Client: The site on this DUF1579 domain-containing protein has a single phenylalanine among several methionines. I have a 68-residue minibinder designed against it.

The target: MNNNRIENTEFKKLIGKWKTEGRILATENSPEMKITGTDTYELILNGYFVLHKADVMMGKERSKTFEIIGLDPQNDRITLEHYNNQGASGKMSGTLKNNELKIYGEMLRFKGKLNASDNQLIGTWEKKDDLGEWKSFLGMKLTK

The starting binder: MSPILREALERVRSGSLREARRLLREEIAEFKRRVARGELTEEEQKEYGYSFVIVIVYILMAHSNPDQ

Co-folded model of the target and the binder:
């Protein structure tokens, strides 16, 4: 039987409240910037979707994101639709398999790994540069 | 954050990402000229840098809808 509920996938491992620590790498034009805050994941709508809320500080700027995560029509990937406190929105896709979380956007991608106890996620966001090459941008550590 | 970077964030909100990137690039270019002329303190340079990163993050997040 096809399982179309995200609660019955590995994505359930992310459910809960996480302390968030991150670091945006320094560049020619900017110093390193710390990210701190929380990420929460909650099953909603009968386990068909996850409500993800990010509430972090990027230096002095508070950034809040509301994200709905669900399975795609063929149940081979997750979809992530986010809305932020600048009034903007976007859509990404991804997978969570064998404790490895991967998220793909047009100009951003993430790769991270849950530890064996499912209580620590460590990963890296990369951004696409002007030559089309992926470069590390932001390292993240989530703990619950 | 400078008024120009605040306008760039408004353009992100309205979905005008090309214009947001243009404003960011122009403000970075002006920043570099002011640094070269010795017009900015170390602290001012850091504050500009933080502001650039914030605008970049929001532009990159919004790029998931490339109609803009």
């Amino acid at each position: 039987m096809n399982n179309n509920r995200i609660e019955n996938t590995e994505f359930k491992k992310l459910i809960g409240k996480w302390k968030t620590e991150g670091r945006i790498l320094a560049t020619e034009n900017s110093p390193e910037m710390k990210i701190t805050g929380t990420d929460t994941y909650e099953l909603i709508l009968n386990g068909y979707f996850v409500l993800h809320k990010a509430d972090v500080m990027m230096g002095k700027e508070r950034s809040k994101t509301f994200e709905i995560i669900g399975l795609d029509p063929q149940n081979d990937r997750i979809t992530l639709e986010h809305y932020n406190n600048q009034g903007a929105s976007g859509k990404m896709s991804g997978t969570l398999k064998n404790n490895e979380l991967k998220i793909y956007g047009e100009m951003l991608r993430f790769k991270g790994k849950l530890n064996a106890s499912d209580n620590q996620l460590i990963g890296t966001w990369e951004k696409k540069d002007d030559l089309g090459e992926w470069k590390s941008f932001l390292g993240m550590k989530l703990t619950k | 954050m400078s008024p120009i970077l605040r306008e760039a964030l408004e353009r992100v909100r309205s979905g005008s990402l090309r214009e947001a990137r243009r404003l960011l690039r122009e403000e970075i270019a002006e920043f570099k000229r002011r640094v070269a002329r010795g017009e900015l303190t170390e602290e001012e340079q850091k504050e500009y840098g933080y502001s650039f990163v914030i605008v970049i993050v929001y532009i990159l997040m919004a790029h998931s809808n490339p109609d803009q």

Consultant: That is target F137, on a surface of strands and loops met mainly by the binder's third helix. All structures and outcomes here are computed rather than measured, and real binding may differ. Each step edits the best binder so far, the reference.

Client: Verdict on F52E+H63A?

Consultant: Predicted detrimental. Binder A63, in helix 3, gains contact with target M107, while position 52 still only grazes target N29. The contacts don't explain the loss.

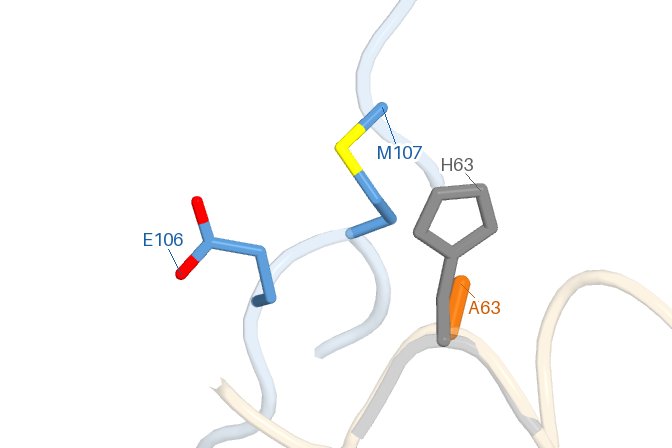
H63A near target E106 and M107, with the old side chain gray, the new orange and target residues blue. Each close-up shows one of several predicted models, with close polar atoms joined by dashes; the discussion ignores those that don't recur across predictions.

Client: Would S14T+E42P+K46V+H63E bind any differently from the reference?

Consultant: Yes, more strongly in the prediction, so it becomes the reference. Binder E63 reaches target M107, V46 keeps the contact with target P31, and positions 14 and 42 stay off the interface. Binder Y50 adds a hydrogen bond to target E32's backbone. No single edit can be credited.

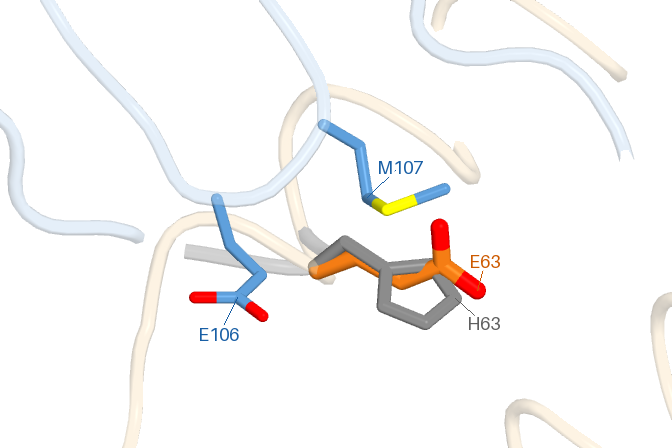
H63E beside target E106 and M107.

Client: Quick check on Y58W+L60D+S64G: gain, loss, or wash?

Consultant: A large predicted loss, with no reliable placement. Binder Y58 had hydrogen-bonded to target S63 and N85, L60 lay against target M107, L108 and K127, and S64 against target M92. Burying aspartate on that largely greasy patch is plausibly costly.

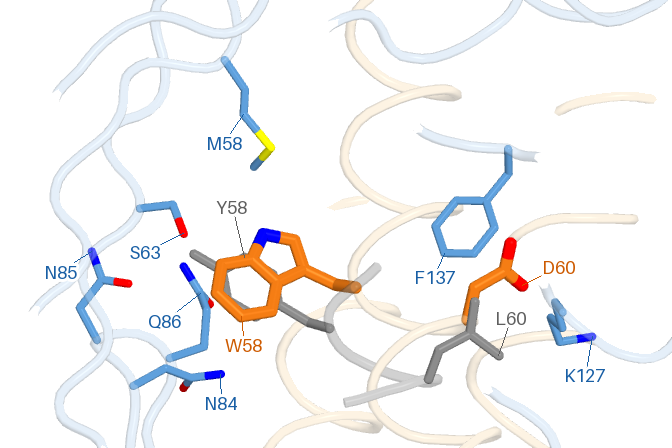
Y58W+L60D with target S63, N85, K127 and F137.

Client: Assess whether R21V+Q45D+V53Q damages binding.

Consultant: It does; predicted binding suffers badly and the pose becomes uncertain. Binder positions 21 and 45 were marginal, but V53 sat on target I24 and M33, which probably suit a polar amide poorly.

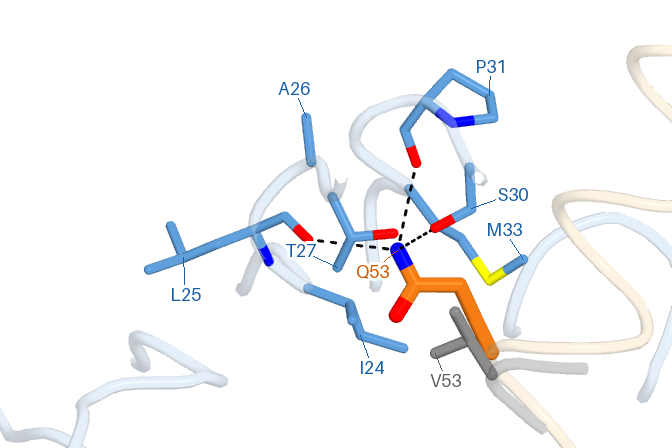
V53Q near target I24, P31 and M33.

Client: Verdict on L9K+R13M+E63R?

Consultant: Detrimental, as modelled. Binder K9 and R63 form salt bridges with target E61 and E106, respectively, but binder Y58 loses its hydrogen bond to target S63 and its contact with N84. New charge pairs may not repay a disturbed central contact.

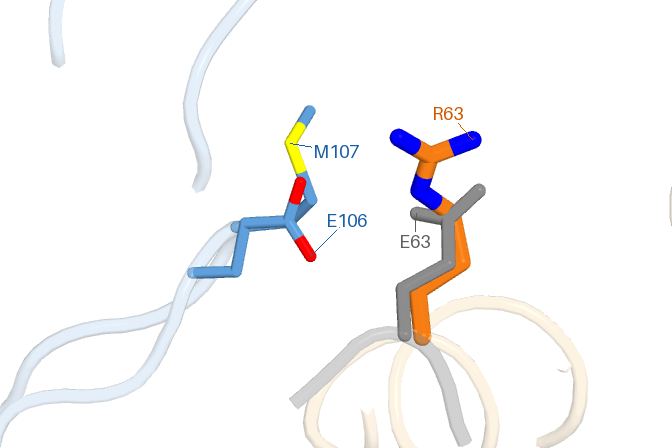
E63R with target E106 and M107.

Client: Would L9G+K32H+Q45T+A62Y change binding?

Consultant: Yes, it is expected to be much weaker, with no dependable pose. Binder K32, in helix 2, had paired with target E28, a salt bridge that mostly neutral histidine is unlikely to keep. Glycine may also loosen helix 1.

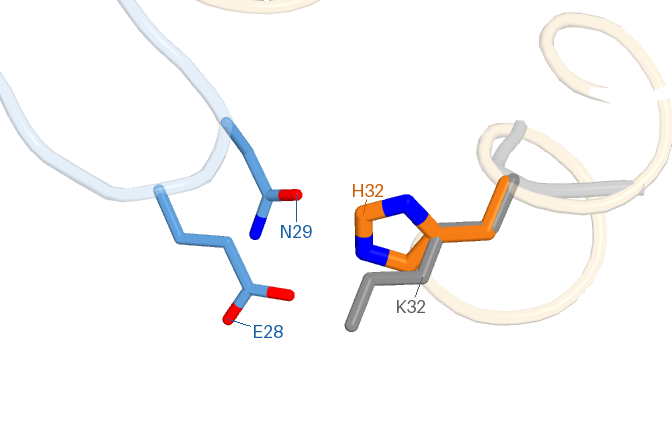
K32H, overlaid on the earlier pose, near target E28 and N29.

Client: I56L+L60M: gain, loss, or wash?

Consultant: A predicted gain, and both edits carry forward. Binder L56 now meets target K127. M60 keeps leucine's contacts with target M107, L108 and K127 and adds F137, perhaps because a flexible, unbranched chain reaches farther. Binder V57 does lose contact with target M58.

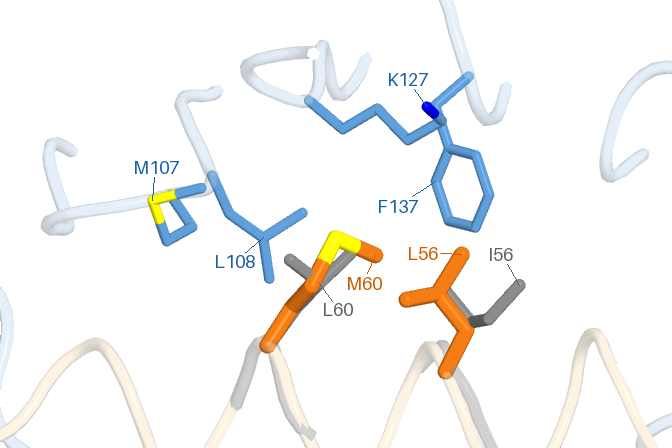
I56L+L60M among target M107, L108, K127 and F137.

Client: Does Y48E+Q68N damage binding?

Consultant: It doesn't; predicted binding is about level, and the reference stays. Neither position touches the target steadily. Binder N65 gains hydrogen bonds to target S89, while binder G49 loses one to target S30.

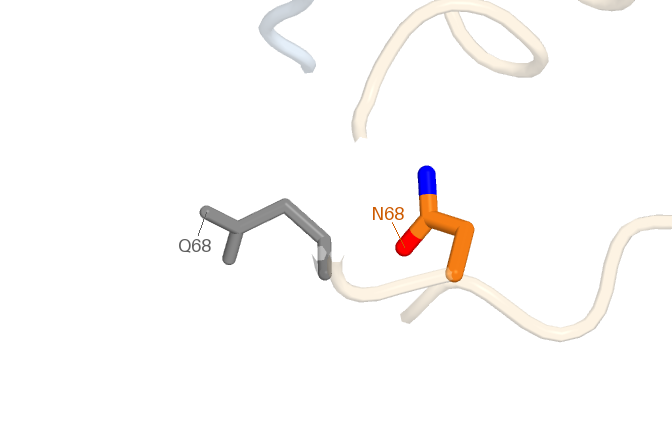
Q68N, with the old binder laid onto the new pose and no target residue close enough to draw.

Client: Verdict on L17V+Y48E+Q68N?

Consultant: Predicted beneficial, making this the reference. Only L17V separates it from the previous step, yet that helix 2 position has no steady target contact, so its effect is presumably indirect. Binder V57 regains target M58, and binder M61 settles against target T65 and N84.

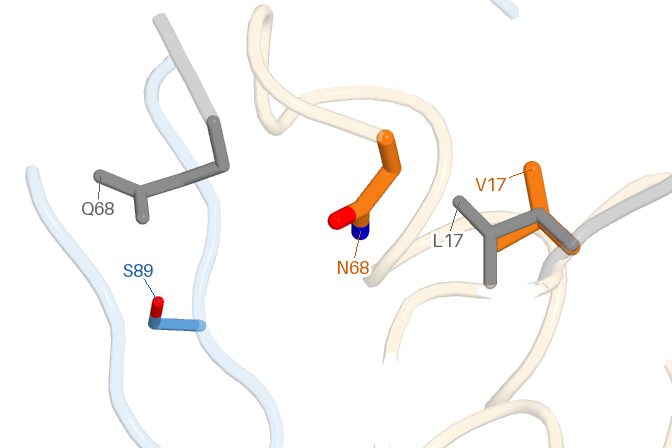
L17V+Q68N with target S89, the old binder laid onto the new pose.

Client: Would V53F+Y58T+A62L bind any differently?

Consultant: Yes, far more weakly by prediction. Binder F53 reaches target I35 and M58 but leaves M33. T58 lacks tyrosine's hydrogen bonds to target S63 and N85 and its packing on target M58; threonine is probably too short.

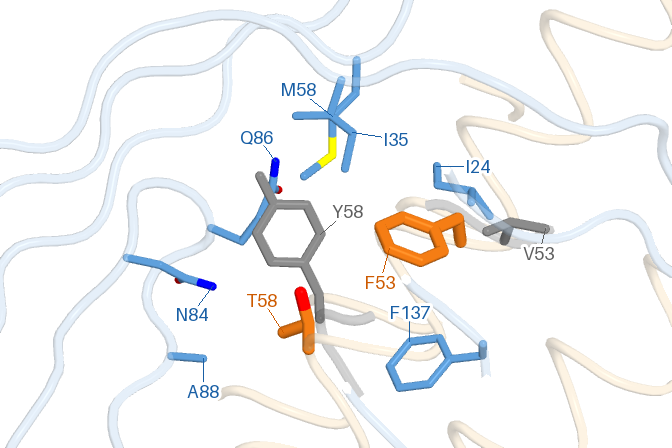
V53F+Y58T with target I24, I35, M58, N84 and F137.

Client: Quick check on L9F+E47T+E63Q: gain, loss, or wash?

Consultant: A large computed loss. Binder positions 9 and 63 keep their partners, while 47 loses a faint contact with target K60. Binder V53 leaves target F137, and M61 leaves target T65 and N84, suggesting that helix 3 shifts.

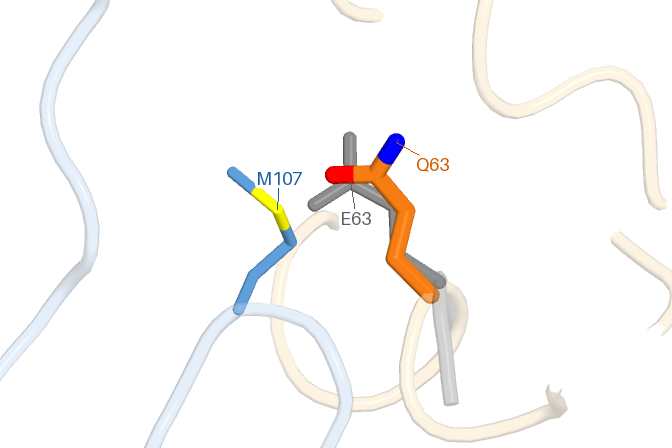
E63Q beside target M107.

Client: Assess whether K32N+V53I damages binding.

Consultant: It does, severely, in the prediction. Binder position 32 trades its salt bridge with target E28 for a hydrogen bond to N29. I53, though larger than valine, loses target F137, and binder M60 loses target M107. Either edit could be responsible.

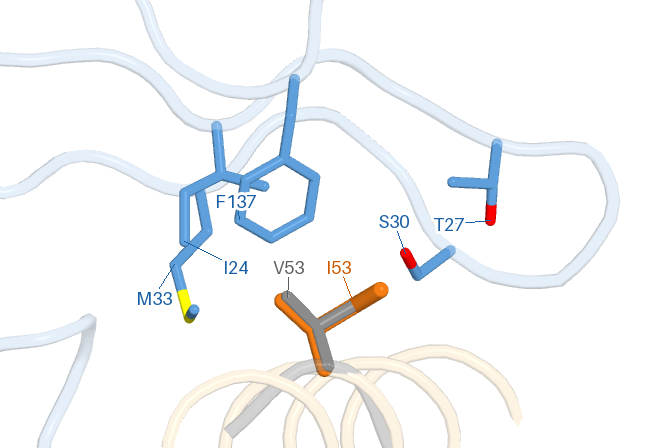
V53I with target I24, M33 and F137.

Client: Verdict on V12T+F31Y+M60Q+N65Q?

Consultant: Predicted to be strongly detrimental. Binder Q60 loses target M107 and F137, as might be expected of a polar replacement. Q65 gives up its hydrogen bonds to target S89 for one to K91's backbone. New polar contacts elsewhere apparently don't compensate.

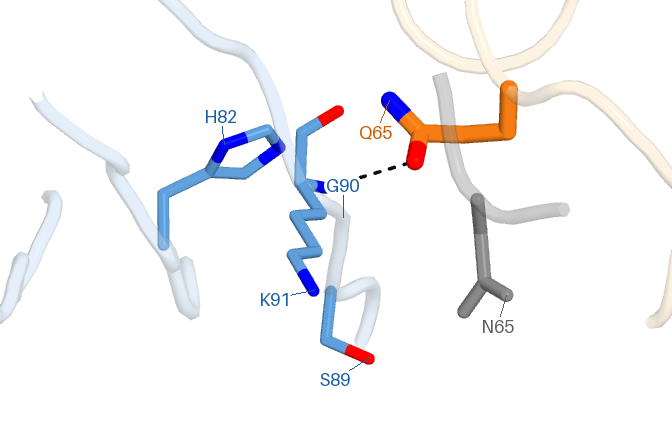
N65Q near target S89, G90 and K91.

Client: Would R13Y+R25M+Y58K+E63D change binding?

Consultant: Yes, modelled binding is far weaker, without a trustworthy pose. The edits remove binder R25's salt bridge to target D130 and the Y58 ring that lay on target M58, N84 and Q86. Both could matter.

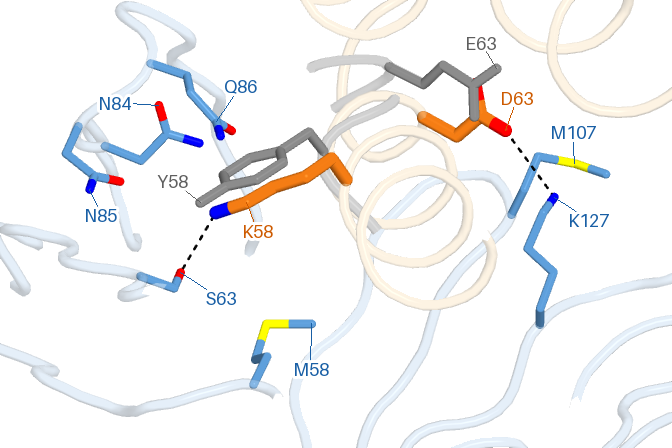
Y58K+E63D with target M58, S63, N85 and M107.

Client: G49Y+A62Y: gain, loss, or wash?

Consultant: A large predicted loss. Both small helix 3 residues had skimmed the target. Y49 now presses on target S30, while Y62 finds no steady partner. The salt bridge to target E28 goes, as does binder V53's contact with target F137, so the bulk may displace the helix.

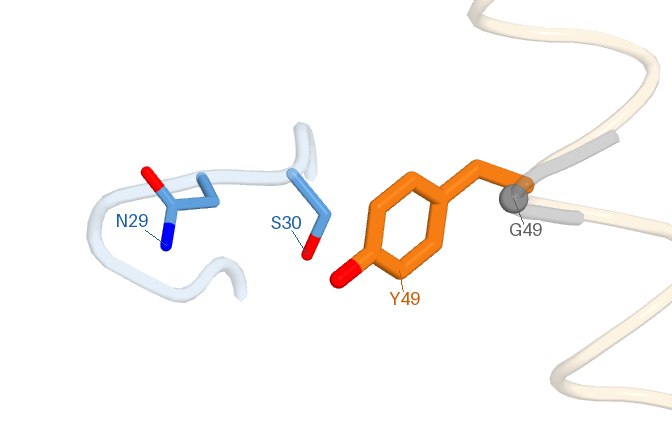
G49Y beside target N29 and S30.

Client: Does I28T+V53M+I54G+M60V damage binding?

Consultant: It does; expected binding falls sharply, and no placement is convincing. Binder I54 had covered target M33, M58 and E61. Glycine removes that side chain and tends to weaken helices, while V60 probably lacks methionine's reach.

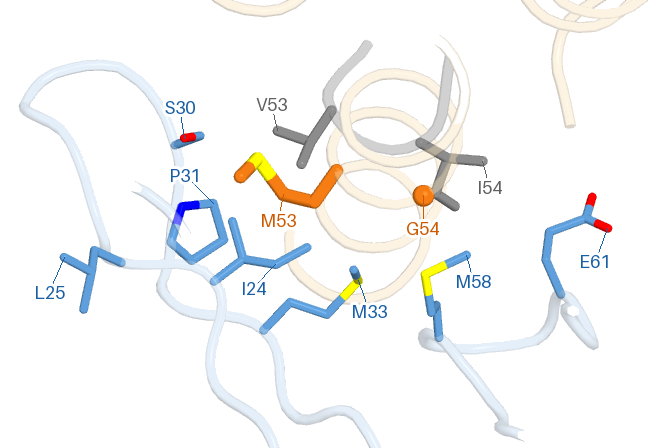
V53M+I54G near target I24, M33, M58 and E61.

Client: Verdict on E47Q+M61T+N65Q?

Consultant: Very detrimental, as computed. Binder T61 keeps the backbone hydrogen bond to target H82 but loses methionine's packing on target T65, H82 and N84. Binder Q65 again leaves target S89, this time for S93.

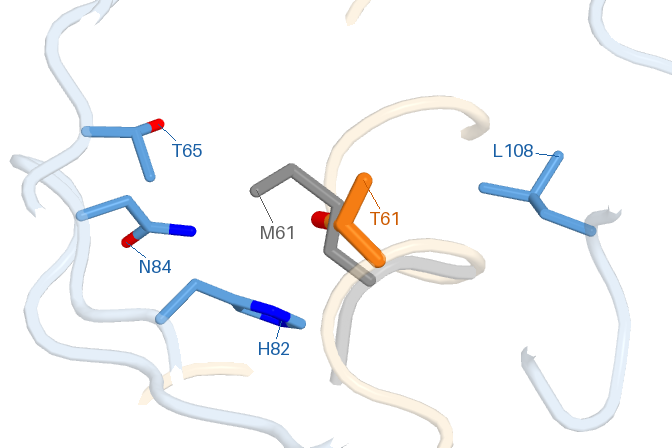
M61T with target T65, H82 and N84.

Client: Would L9M+I54L+E63D bind any differently?

Consultant: Yes, much more weakly in the prediction. Each edited residue keeps its partners, yet binder V53 loses target F137, M60 loses target M107, and Y58 loses its hydrogen bond to target N85. Even conservative edits may unsettle their neighbours.

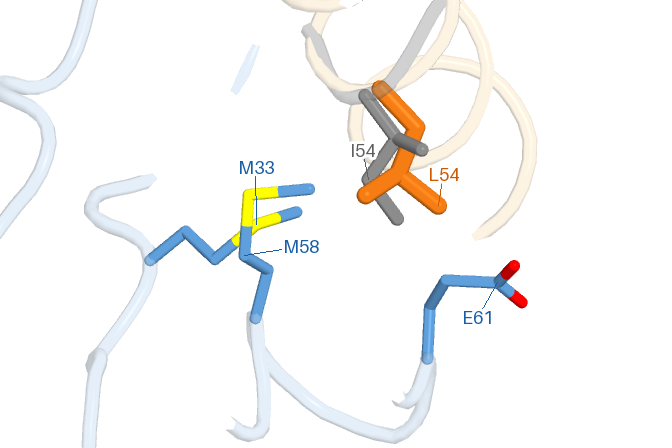
I54L against target M33, M58 and E61.

Client: Which design comes out best?

Consultant: The one combining S14T+L17V+E42P+K46V+Y48E+I56L+L60M+H63E+Q68N, predicted to bind far better than the start, with a confidently modelled interface.

Its sequence: MSPILREALERVRTGSVREARRLLREEIAEFKRRVARGELTPEEQVEEGYSFVIVLVYIMMAESNPDN

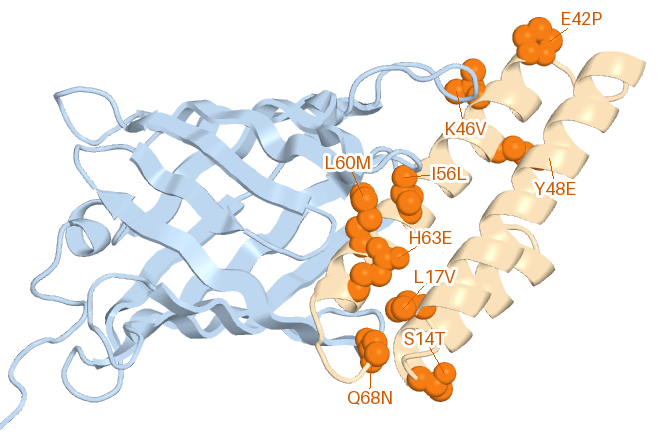
The final complex, target pale blue and binder pale orange, with side chains that differ from the start as orange spheres.

Client: What does this target want from a binder?

Consultant: The predictions favor a closely fitted hydrophobic face on helix 3. Binder V53, I54 and V57 cover target I24, M33, M58 and F137. Flexible M60 spans target M107, L108 and F137, with L56 alongside on target K127, and M61 lies on target T65, H82 and N84. Binder tyrosines 50 and 58 both pack and hydrogen-bond.

Around that face, they favor positive binder R25 and K32 opposite target D130 and E28, binder E63 against target M107, and binder N65 bonding to target S89.

They disfavor designs with polar side chains at binder 53 or 60, larger ones at 49, 53 or 62, shorter ones at 54 or 61, or replacements for Y58. Those edits all came with others, so each warning is an inference.